# Binding along the strands of an Ig-like domain

A beta strand poses a chemical problem for a would-be partner. Its exposed backbone needs hydrogen bonds to replace any water that is displaced, while its side chains, some oily and some polar, each need suitable neighbors. We meet that problem in an Ig-like domain-containing protein from Percomorphaceae, paired with a 65-residue minibinder.

Here is the target: LSLLLMIFPLGLKQKPTVMIPTLTEGQQATLTCTAPGLCSGSNLTTFRQRHSSTLTFNPSAEHHNTNVTCKIHFTGETTTEKTSGLNVNYKGKPQIIGNKTVKEGDDLNLTCSIESFPPALTVWKKLGSYVNLHNDTGSATLVIYNVTTEHSGQYICAAKYLNTTVTSEVNVTVTCK

And here is the starting binder: MKKIIVKRRKVYKDKKTGQEVIIDYEREYDEDGKSEKAIVELLPPWLSDDDEDDEEEEEEEEEED

Co-folded model of the target and the binder:
């Protein structure tokens, strides 16, 4: 194959293709970068195997929102590149902060938070009730003013993440006086 | 015109997790070994400089017309 048939002068600055699969924390993944090749159906083309590079790694939450760049270095010092961002699916466990023992008449303040991507919907519920008390994305703070002893009980923070639910619980005691 | 394709593997340490990252890539040379035509590089910012690889070289001759 002559070099003249392999080079199309207007196409010397083609960018690479970066292929990124769905990335999930704890599941090994392979990124692929490919220099473009010529396809069949052109009278002026001869097919060649594409030049490629692969990267195999184990995604973690810390890779989320980082970039990967693939560069092609052509003869004659010309380069092209493609930069792609990484989105890694990950989730932690909901964590609850707040006063678990509250005097009657005081305020109950409970915060539940979870680190995740995509963001989780965090819902506060009380055991024995199917009514959502409060919800928010990522972190939800439940405030109940002027509590009574009827506010005692188990409270559940449920984080809805990608069709699954992860929960944490806390028992709240309202004391008299 | 005859070309030589060399396949290489490099192993790095992931700066974020400490686990291995494996990069496989190809280099193409003219038959006298003097000219590289294209090199494809993946450049994540979280790789170490460690190069623990046993590089595997394969020489391939492309068919000439």
């Amino acid at each position: 194959l002559s070099l003249l048939l392999m080079i199309f002068p207007l196409g010397l600055k083609q960018k690479p293709t970066v292929m990124i699969p769905t990335l999930t924390e704890g599941q090994q993944a392979t990124l692929t970068c490919t220099a473009p090749g010529l396809c069949s159906g052109s009278n002026l083309t001869t097919f060649r195997q594409r030049h490629s590079s692969t990267l195999t790694f184990n995604p973690s939450a810390e890779h989320h929102n980082t970039n990967v760049t693939c560069k092609i270095h052509f003869t004659g010092e010309t380069t092209t590149e493609k930069t792609s961002g990484l989105n890694v699916n990950y989730k932690g466990k909901p964590q609850i902060i707040g006063n678990k023992t509250v005097k009657e008449g005081d305020d109950l303040n409970l915060t539940c938070s979870i680190e995740s991507f995509p963001p989780a919907l965090t819902v506060w519920k009380k055991l024995g009730s199917y009514v959502n008390l409060h919800n928010d994305t990522g972190s939800a703070t439940l405030v109940i003013y002027n509590v009574t002893t009827e506010h005692s009980g188990q409270y559940i923070c449920a984080a809805k993440y990608l069709n699954t639910t992860v929960t944490s619980e806390v028992n709240v005691t309202v004391t008299c006086k | 015109m005859k070309k030589i394709i060399v396949k290489r593997r490099k192993v790095y340490k992931d700066k974020k997790t400490g686990q291995e990252v494996i990069i496989d890539y190809e280099r193409e040379y003219d038959e006298d070994g003097k000219s590289e035509k294209a090199i494809v590089e993946l450049l994540p910012p979280w790789l170490s400089d460690d190069d623990e690889d046993d590089e595997e070289e394969e020489e391939e001759e492309e068919e000439e017309d």

Every structure and outcome I describe comes from computer prediction, with nothing measured at the bench. Each design adds swaps to the best binder so far, which I call the template. At the outset, the binder's second strand pairs with the target around T54 and T56, and its third runs along target T69, K71 and H73.

## 1. D24S/A38Q

Binder D24, in the second strand, hydrogen-bonds through its backbone to target S53 and T54. A38, in the third, only grazes target H51, I72 and H73.

With D24S/A38Q, we likely have a poorer binder than the template, by prediction. S24 keeps both bonds, and Q38 rests against target H51, I72 and F74, while binder L42 loses touch with target C70. Partly burying a polar amide may be costly, but either swap could be responsible. The template stays.

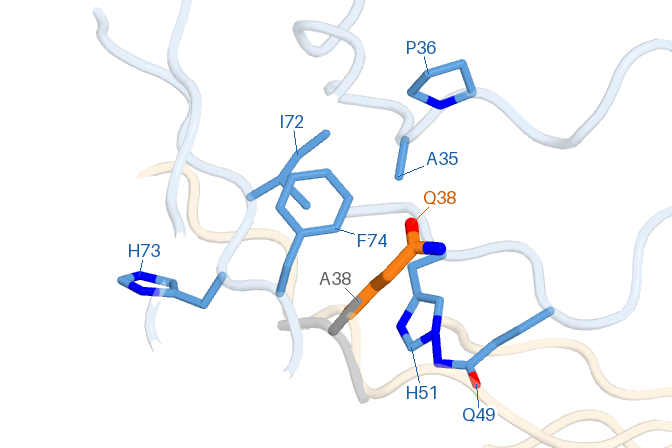
A38Q near target H51, I72 and F74, with the old side chain gray, the new one orange and target residues blue. The close-ups each come from a single predicted structure, whose polar contacts are dashed; only those that persist from model to model count as bonds in the text.

## 2. K37R/A38W

The backbone of binder K37, in a loop, bonds to target T75. Next door is that lightly engaged A38.

I'd call K37R/A38W neutral for predicted binding. The tryptophan reaches target A35, H51 and I72, but R37 gives up the bonds to T75. A gain in packing may offset a loss in backbone pairing, and neither swap is kept.

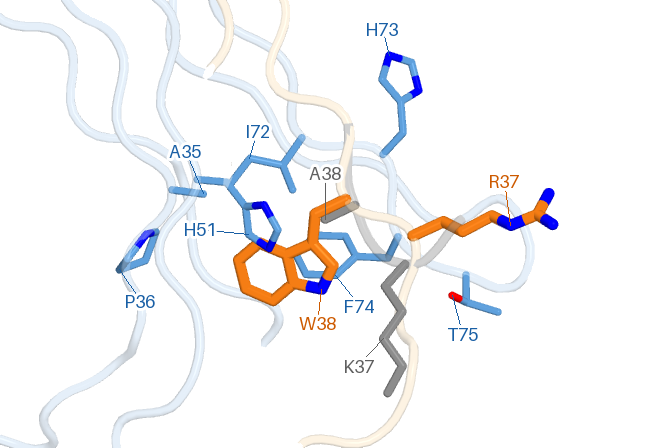
K37R/A38W beside target A35, H51, I72 and T75.

## 3. V21L/L42E

Binder V21, in the second strand, lies against target L55 and F57. L42, in the third, sits among target C33, S53, T54, L55 and C70.

The predicted consequence is greatly weakened binding. The binder no longer has a reliable placement, so I cannot describe new contacts. My suspicion falls on glutamate, since stripping water from a charge in such a nonpolar spot is expensive, though V21L could contribute. We keep the template.

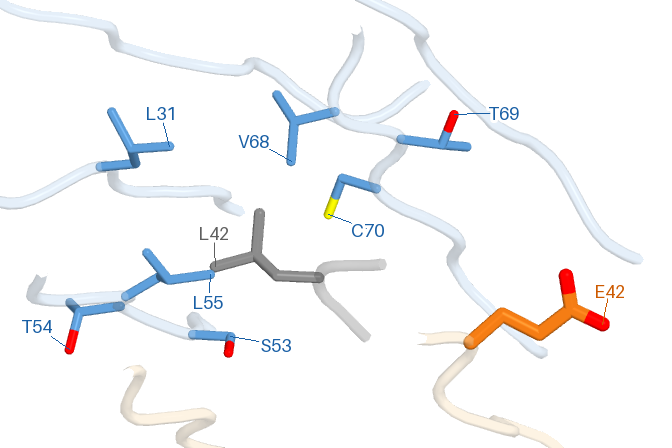
L42E, laid onto the earlier design's pose, among target L31, L55, V68 and C70.

## 4. D24Y/E41Y/W46T

Binder D24 pairs with target T54, while E41 pairs with target K71 and hydrogen-bonds to H73. The binder's loop residue W46 covers target F57, H63 and T66, bonding to the last.

On a quick pass, this trio seems to hurt predicted binding badly, and no trustworthy complex emerges. Threonine cannot cover the surface that an indole does, which is a plausible cause, but the tyrosines remain suspects too. All three are dropped.

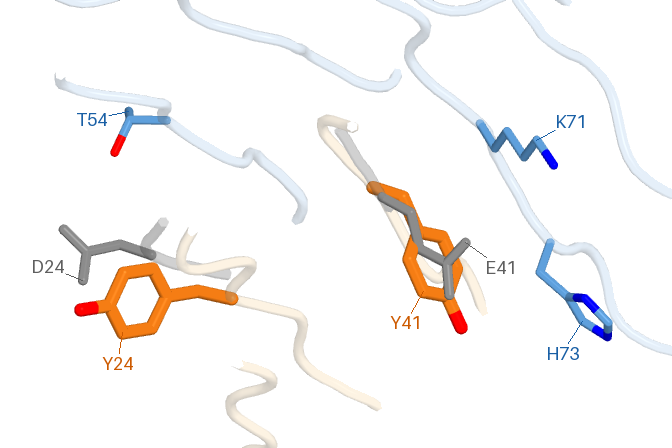
D24Y and E41Y with target T54, K71 and H73.

## 5. L42F/L43Y

We return to binder L42, nestled by target C33, L55 and C70. Its neighbor L43 pairs with target T69 and leans on T69 and K71.

Should the binder carry L42F/L43Y, its affinity is predicted to rise. F42 retains the leucine's partners and also reaches target V18, L31 and T32. Y43 preserves the backbone bond and the contact with K71. The phenyl ring probably fills a hydrophobic hollow more completely, although the swaps arrive together and share the credit. This becomes the template.

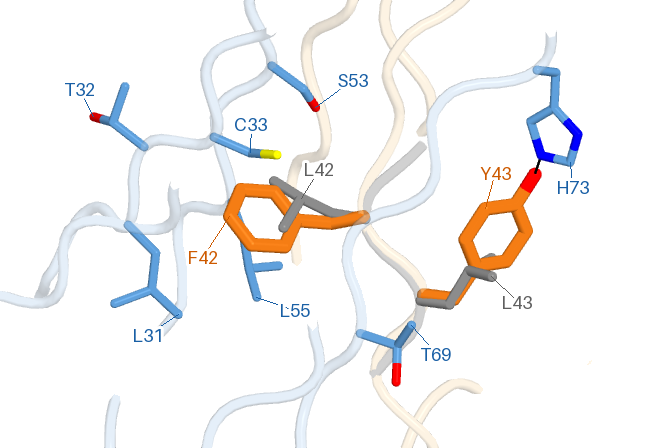
L42F/L43Y with target L31, T32, C33, L55 and T69.

## 6. E26Y/A38Y

Binder E26, in the second strand, skims target R50, H51 and S52. A38 now brushes target H73, F74 and T75.

E26Y/A38Y leaves the binder likely on par with the template in the model. Y26 lies against target R50, and Y38 meets target F8, L38, H51, I72 and F74. These added contacts do not explain the flat result, but they echo tryptophan at 38: touching more need not pay. The template is unchanged.

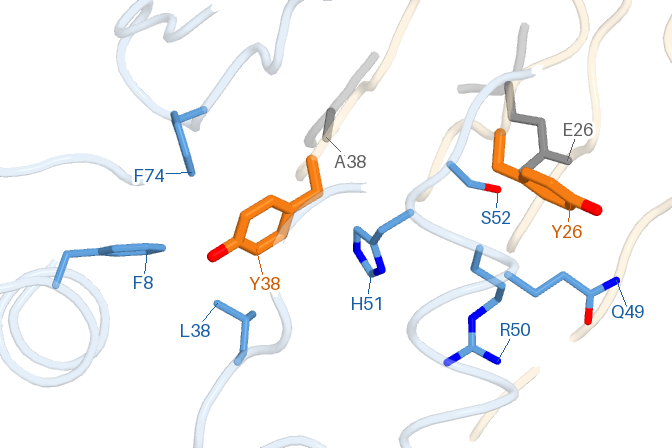
E26Y/A38Y near target F8, L38, R50, H51 and F74.

## 7. I23L/E26D

Both swaps are in the binder's second strand, where I23 contacts target L55 and E26 hardly engages.

I'd call this pair neutral for modelled binding. L23 loses L55, while D26 hydrogen-bonds to target H51 as binder E28 lets go of it. The histidine seems simply to change partners, which would offer little net gain. Neither swap goes forward.

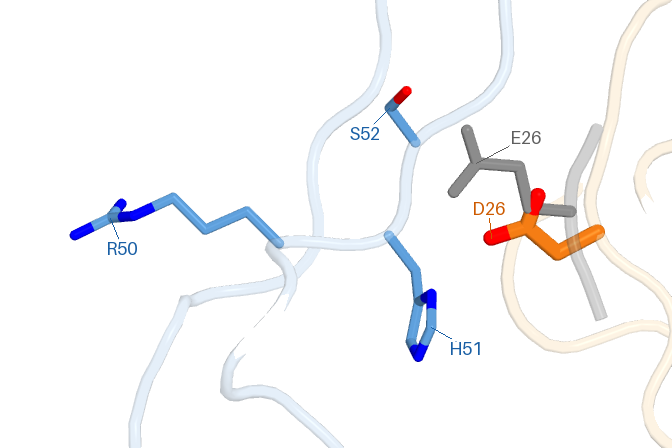
E26D beside target R50, H51 and S52.

## 8. I22F/E62L

Binder I22 pairs backbone to backbone with target T56. The binder's E62, out in its fourth strand, just reaches target Q49.

The computed consequence is preserved binding. F22 keeps the bond and adds packing against T56, and L62 settles against Q49. Laying oily groups beside these polar residues probably earns little. We stay with the template.

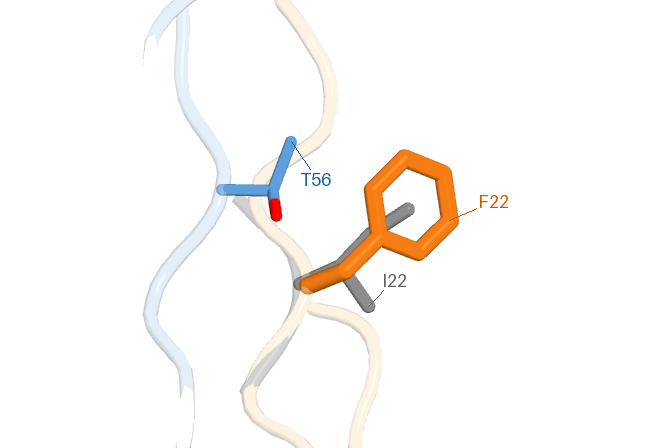
I22F next to target T56.

## 9. I5N/F42I/W46L

Binder I5, in the first strand, touches target H51. F42 fills the hollow around target L31, C33 and L55, and W46 spans target F57, H63, T66 and V68.

At a glance, these swaps seem to damage predicted binding severely, leaving the binder's position uncertain. Two aromatic rings give way to smaller side chains, so lost hydrophobic packing is a reasonable guess, though I cannot divide the blame among the three swaps. The template stands.

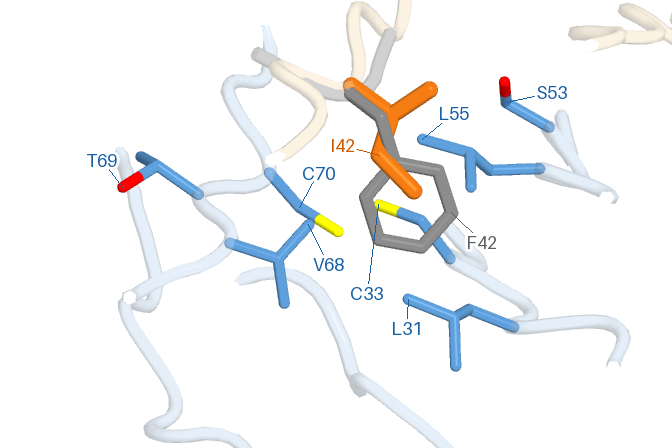
F42I among target L31, C33, L55 and C70.

## 10. Y25N/E62R/D65P

All three binder residues make only glancing contact: Y25, in the second strand, with target S52 and S53, E62 with target Q49, and the terminal D65 with target R48.

With Y25N/E62R/D65P, the prediction is a likely better binder than the template. N25 hydrogen-bonds to target S53, while R62 and P65 find no lasting partner. The short amide may suit the serine hydroxyl better than a bulky ring does. However, binder D24 loses its bond to S53, E28 loses target H51, and removing two acids could matter too. All three swaps enter the template.

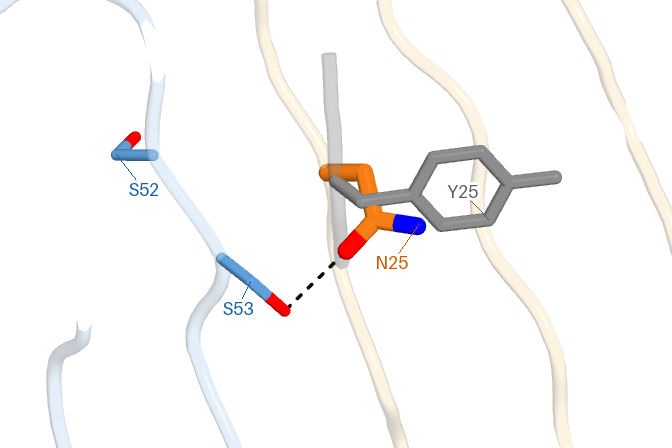
Y25N beside target S52 and S53.

## 11. N25Y/Y43L

These swaps restore two starting residues. Binder N25 currently bonds to target S53, and Y43 pairs with target T69, touches K71 and now hydrogen-bonds to H73.

I'd call N25Y/Y43L a loser for predicted binding. The backbone pairing with T69 survives, but position 25 loses its bond to S53 and position 43 its bond to H73. That suggests at least one of those polar side chains is useful, and the template retains both.

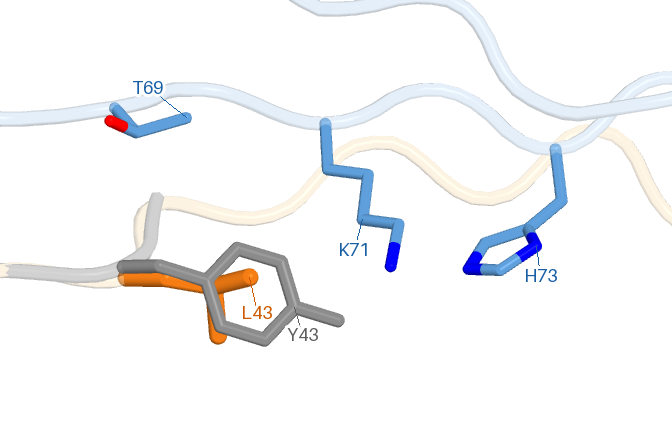
Y43L with target T69, K71 and H73.

## 12. E26A/E36D

Binder E26 now pairs with the backbone of target S52, and the loop residue E36 grazes target H51.

The expected consequence is unchanged binding. A26 makes the same bond, and D36 stays at the fringe. Like the tyrosine and aspartate designs, this suggests that position 26 depends little on its side chain. The template remains.

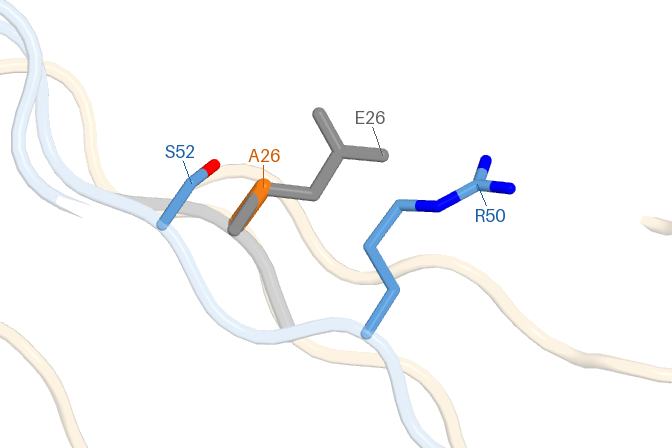
E26A near target R50 and S52.

## 13. D14Y/E36I

Binder D14, in the first strand, hydrogen-bonds to target H63. E36 still has only its faint contact with target H51.

A quick reading is that D14Y/E36I hurts modelled binding. Y14 loses the bond, and nearby binder K16 loses its hold on target E62 and H63. I36 merely brushes target T75. Disturbing that small polar network may be the cost, though removing the charge at 36 may also count. Both swaps are discarded.

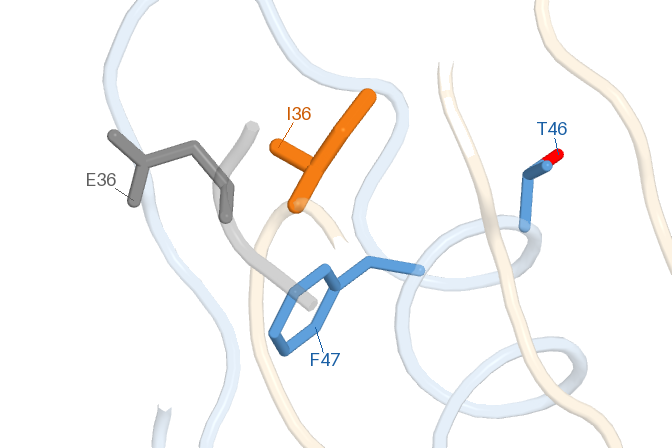
E36I with target T46 and F47.

## 14. I39D/W46F

Binder I39, in the third strand, pairs with target H73. W46 lies across target F57, H63, T66 and V68 and bonds to T66.

Should the binder carry I39D/W46F, its affinity is expected to hold steady. D39 keeps the backbone pairing, and F46 still covers F57 and H63 without the bond to T66. An aromatic ring may be enough here, which fits the steep predicted losses in designs with threonine or leucine at 46. The template keeps I39 and W46.

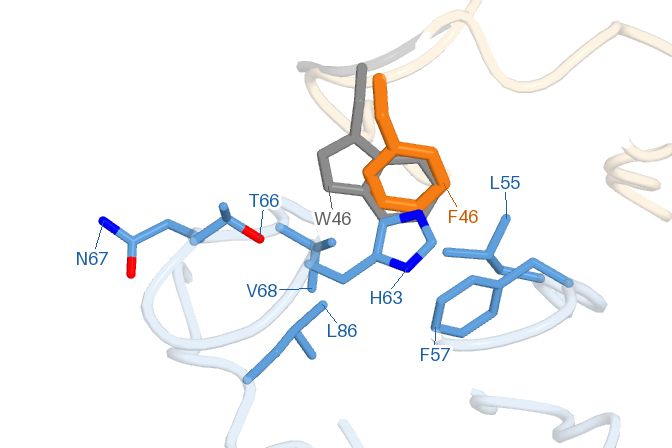
W46F against target F57, H63, T66 and V68.

## 15. A38I/P45S

Binder A38 now rests on target F74, while the loop residue P45 scarcely meets target N67 and V68.

A38I/P45S likely makes a better binder than the template, as computed. I38 contacts target F47, H51 and F74, and S45 hydrogen-bonds to the backbone of target N67. Serine has the backbone NH that proline lacks, so it may extend the strand pairing. Isoleucine may fit better than the glutamine or large rings tried at 38, but its contribution is not isolated. Both join the template.

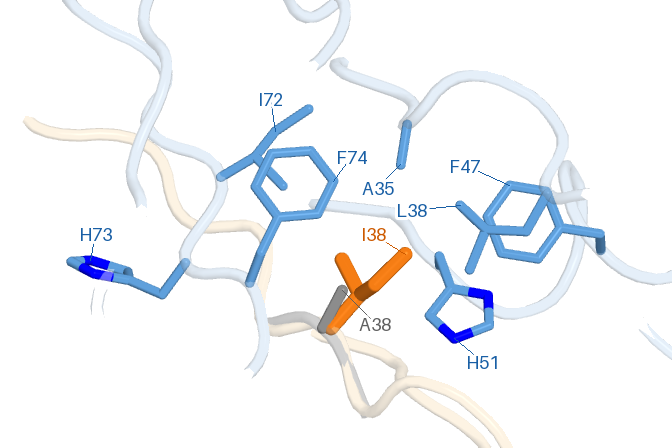
A38I among target F47, H51, I72 and F74.

## 16. Q19H/E28L/E36M

In the binder's second strand, Q19 touches target N58, and E28 now forms a salt bridge with target R50 and a backbone bond to H51. Binder E36 has a salt bridge with target K13.

With these swaps, the model gives a likely poorer binder than the template. H19 still touches N58, L28 leans on H51, and M36 makes a backbone bond to target T75. Both salt bridges are gone, and the new contacts probably fail to replace them. The swaps are left behind.

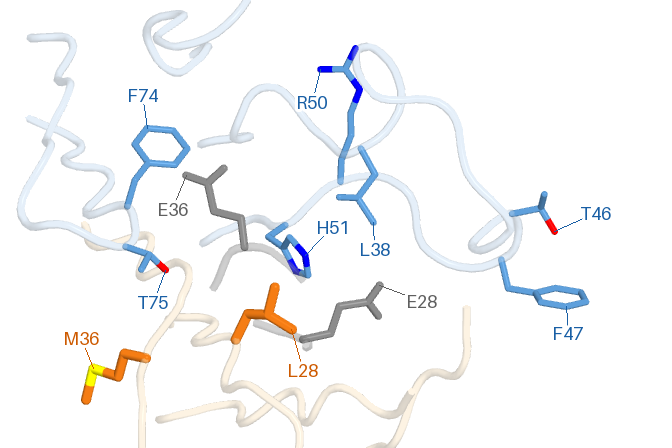
E28L and E36M near target F47, R50, H51 and T75.

## What this target wants

The best binder is design 15, predicted to be far better than the start. It carries Y25N/A38I/L42F/L43Y/P45S/E62R/D65P.

Its sequence is: MKKIIVKRRKVYKDKKTGQEVIIDNEREYDEDGKSEKIIVEFYPSWLSDDDEDDEEEEEEEREEP

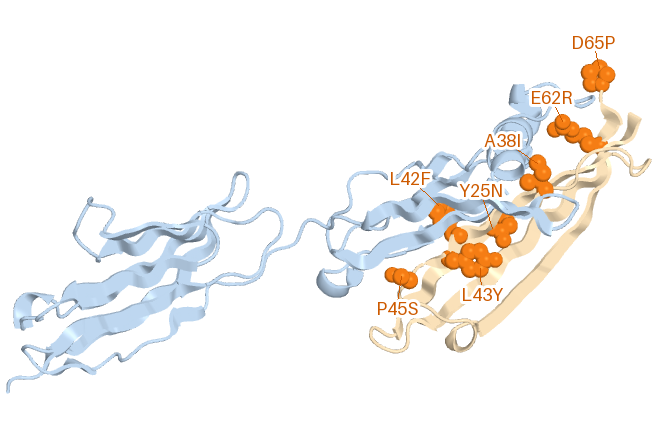
The final complex, with the target pale blue, the binder pale orange and side chains that differ from the start as orange spheres.

The predictions favor a binder that pairs its second strand along target R50 to T56, and its third strand and flanking loops along target N67 to T75. Where the backbone does the work, as at binder positions 22, 26 and 39, side chains appear fairly free to vary.

They favor phenylalanine at binder 42, in the hollow by target L31, C33 and L55, and an aromatic ring at 46, over target F57 and H63. Isoleucine at 38 accompanies a gain, whereas designs with large rings there bring none.

Around that core, they favor asparagine at binder 25 for target S53, tyrosine at 43, serine at 45 for target N67, and acids at 14, 28 and 36. These preferences are inferred from swaps made in groups. The strongest warning comes from the designs predicted to fare worst: avoid a charge at 42, and avoid trading the rings at 42 and 46 for smaller, nonaromatic side chains.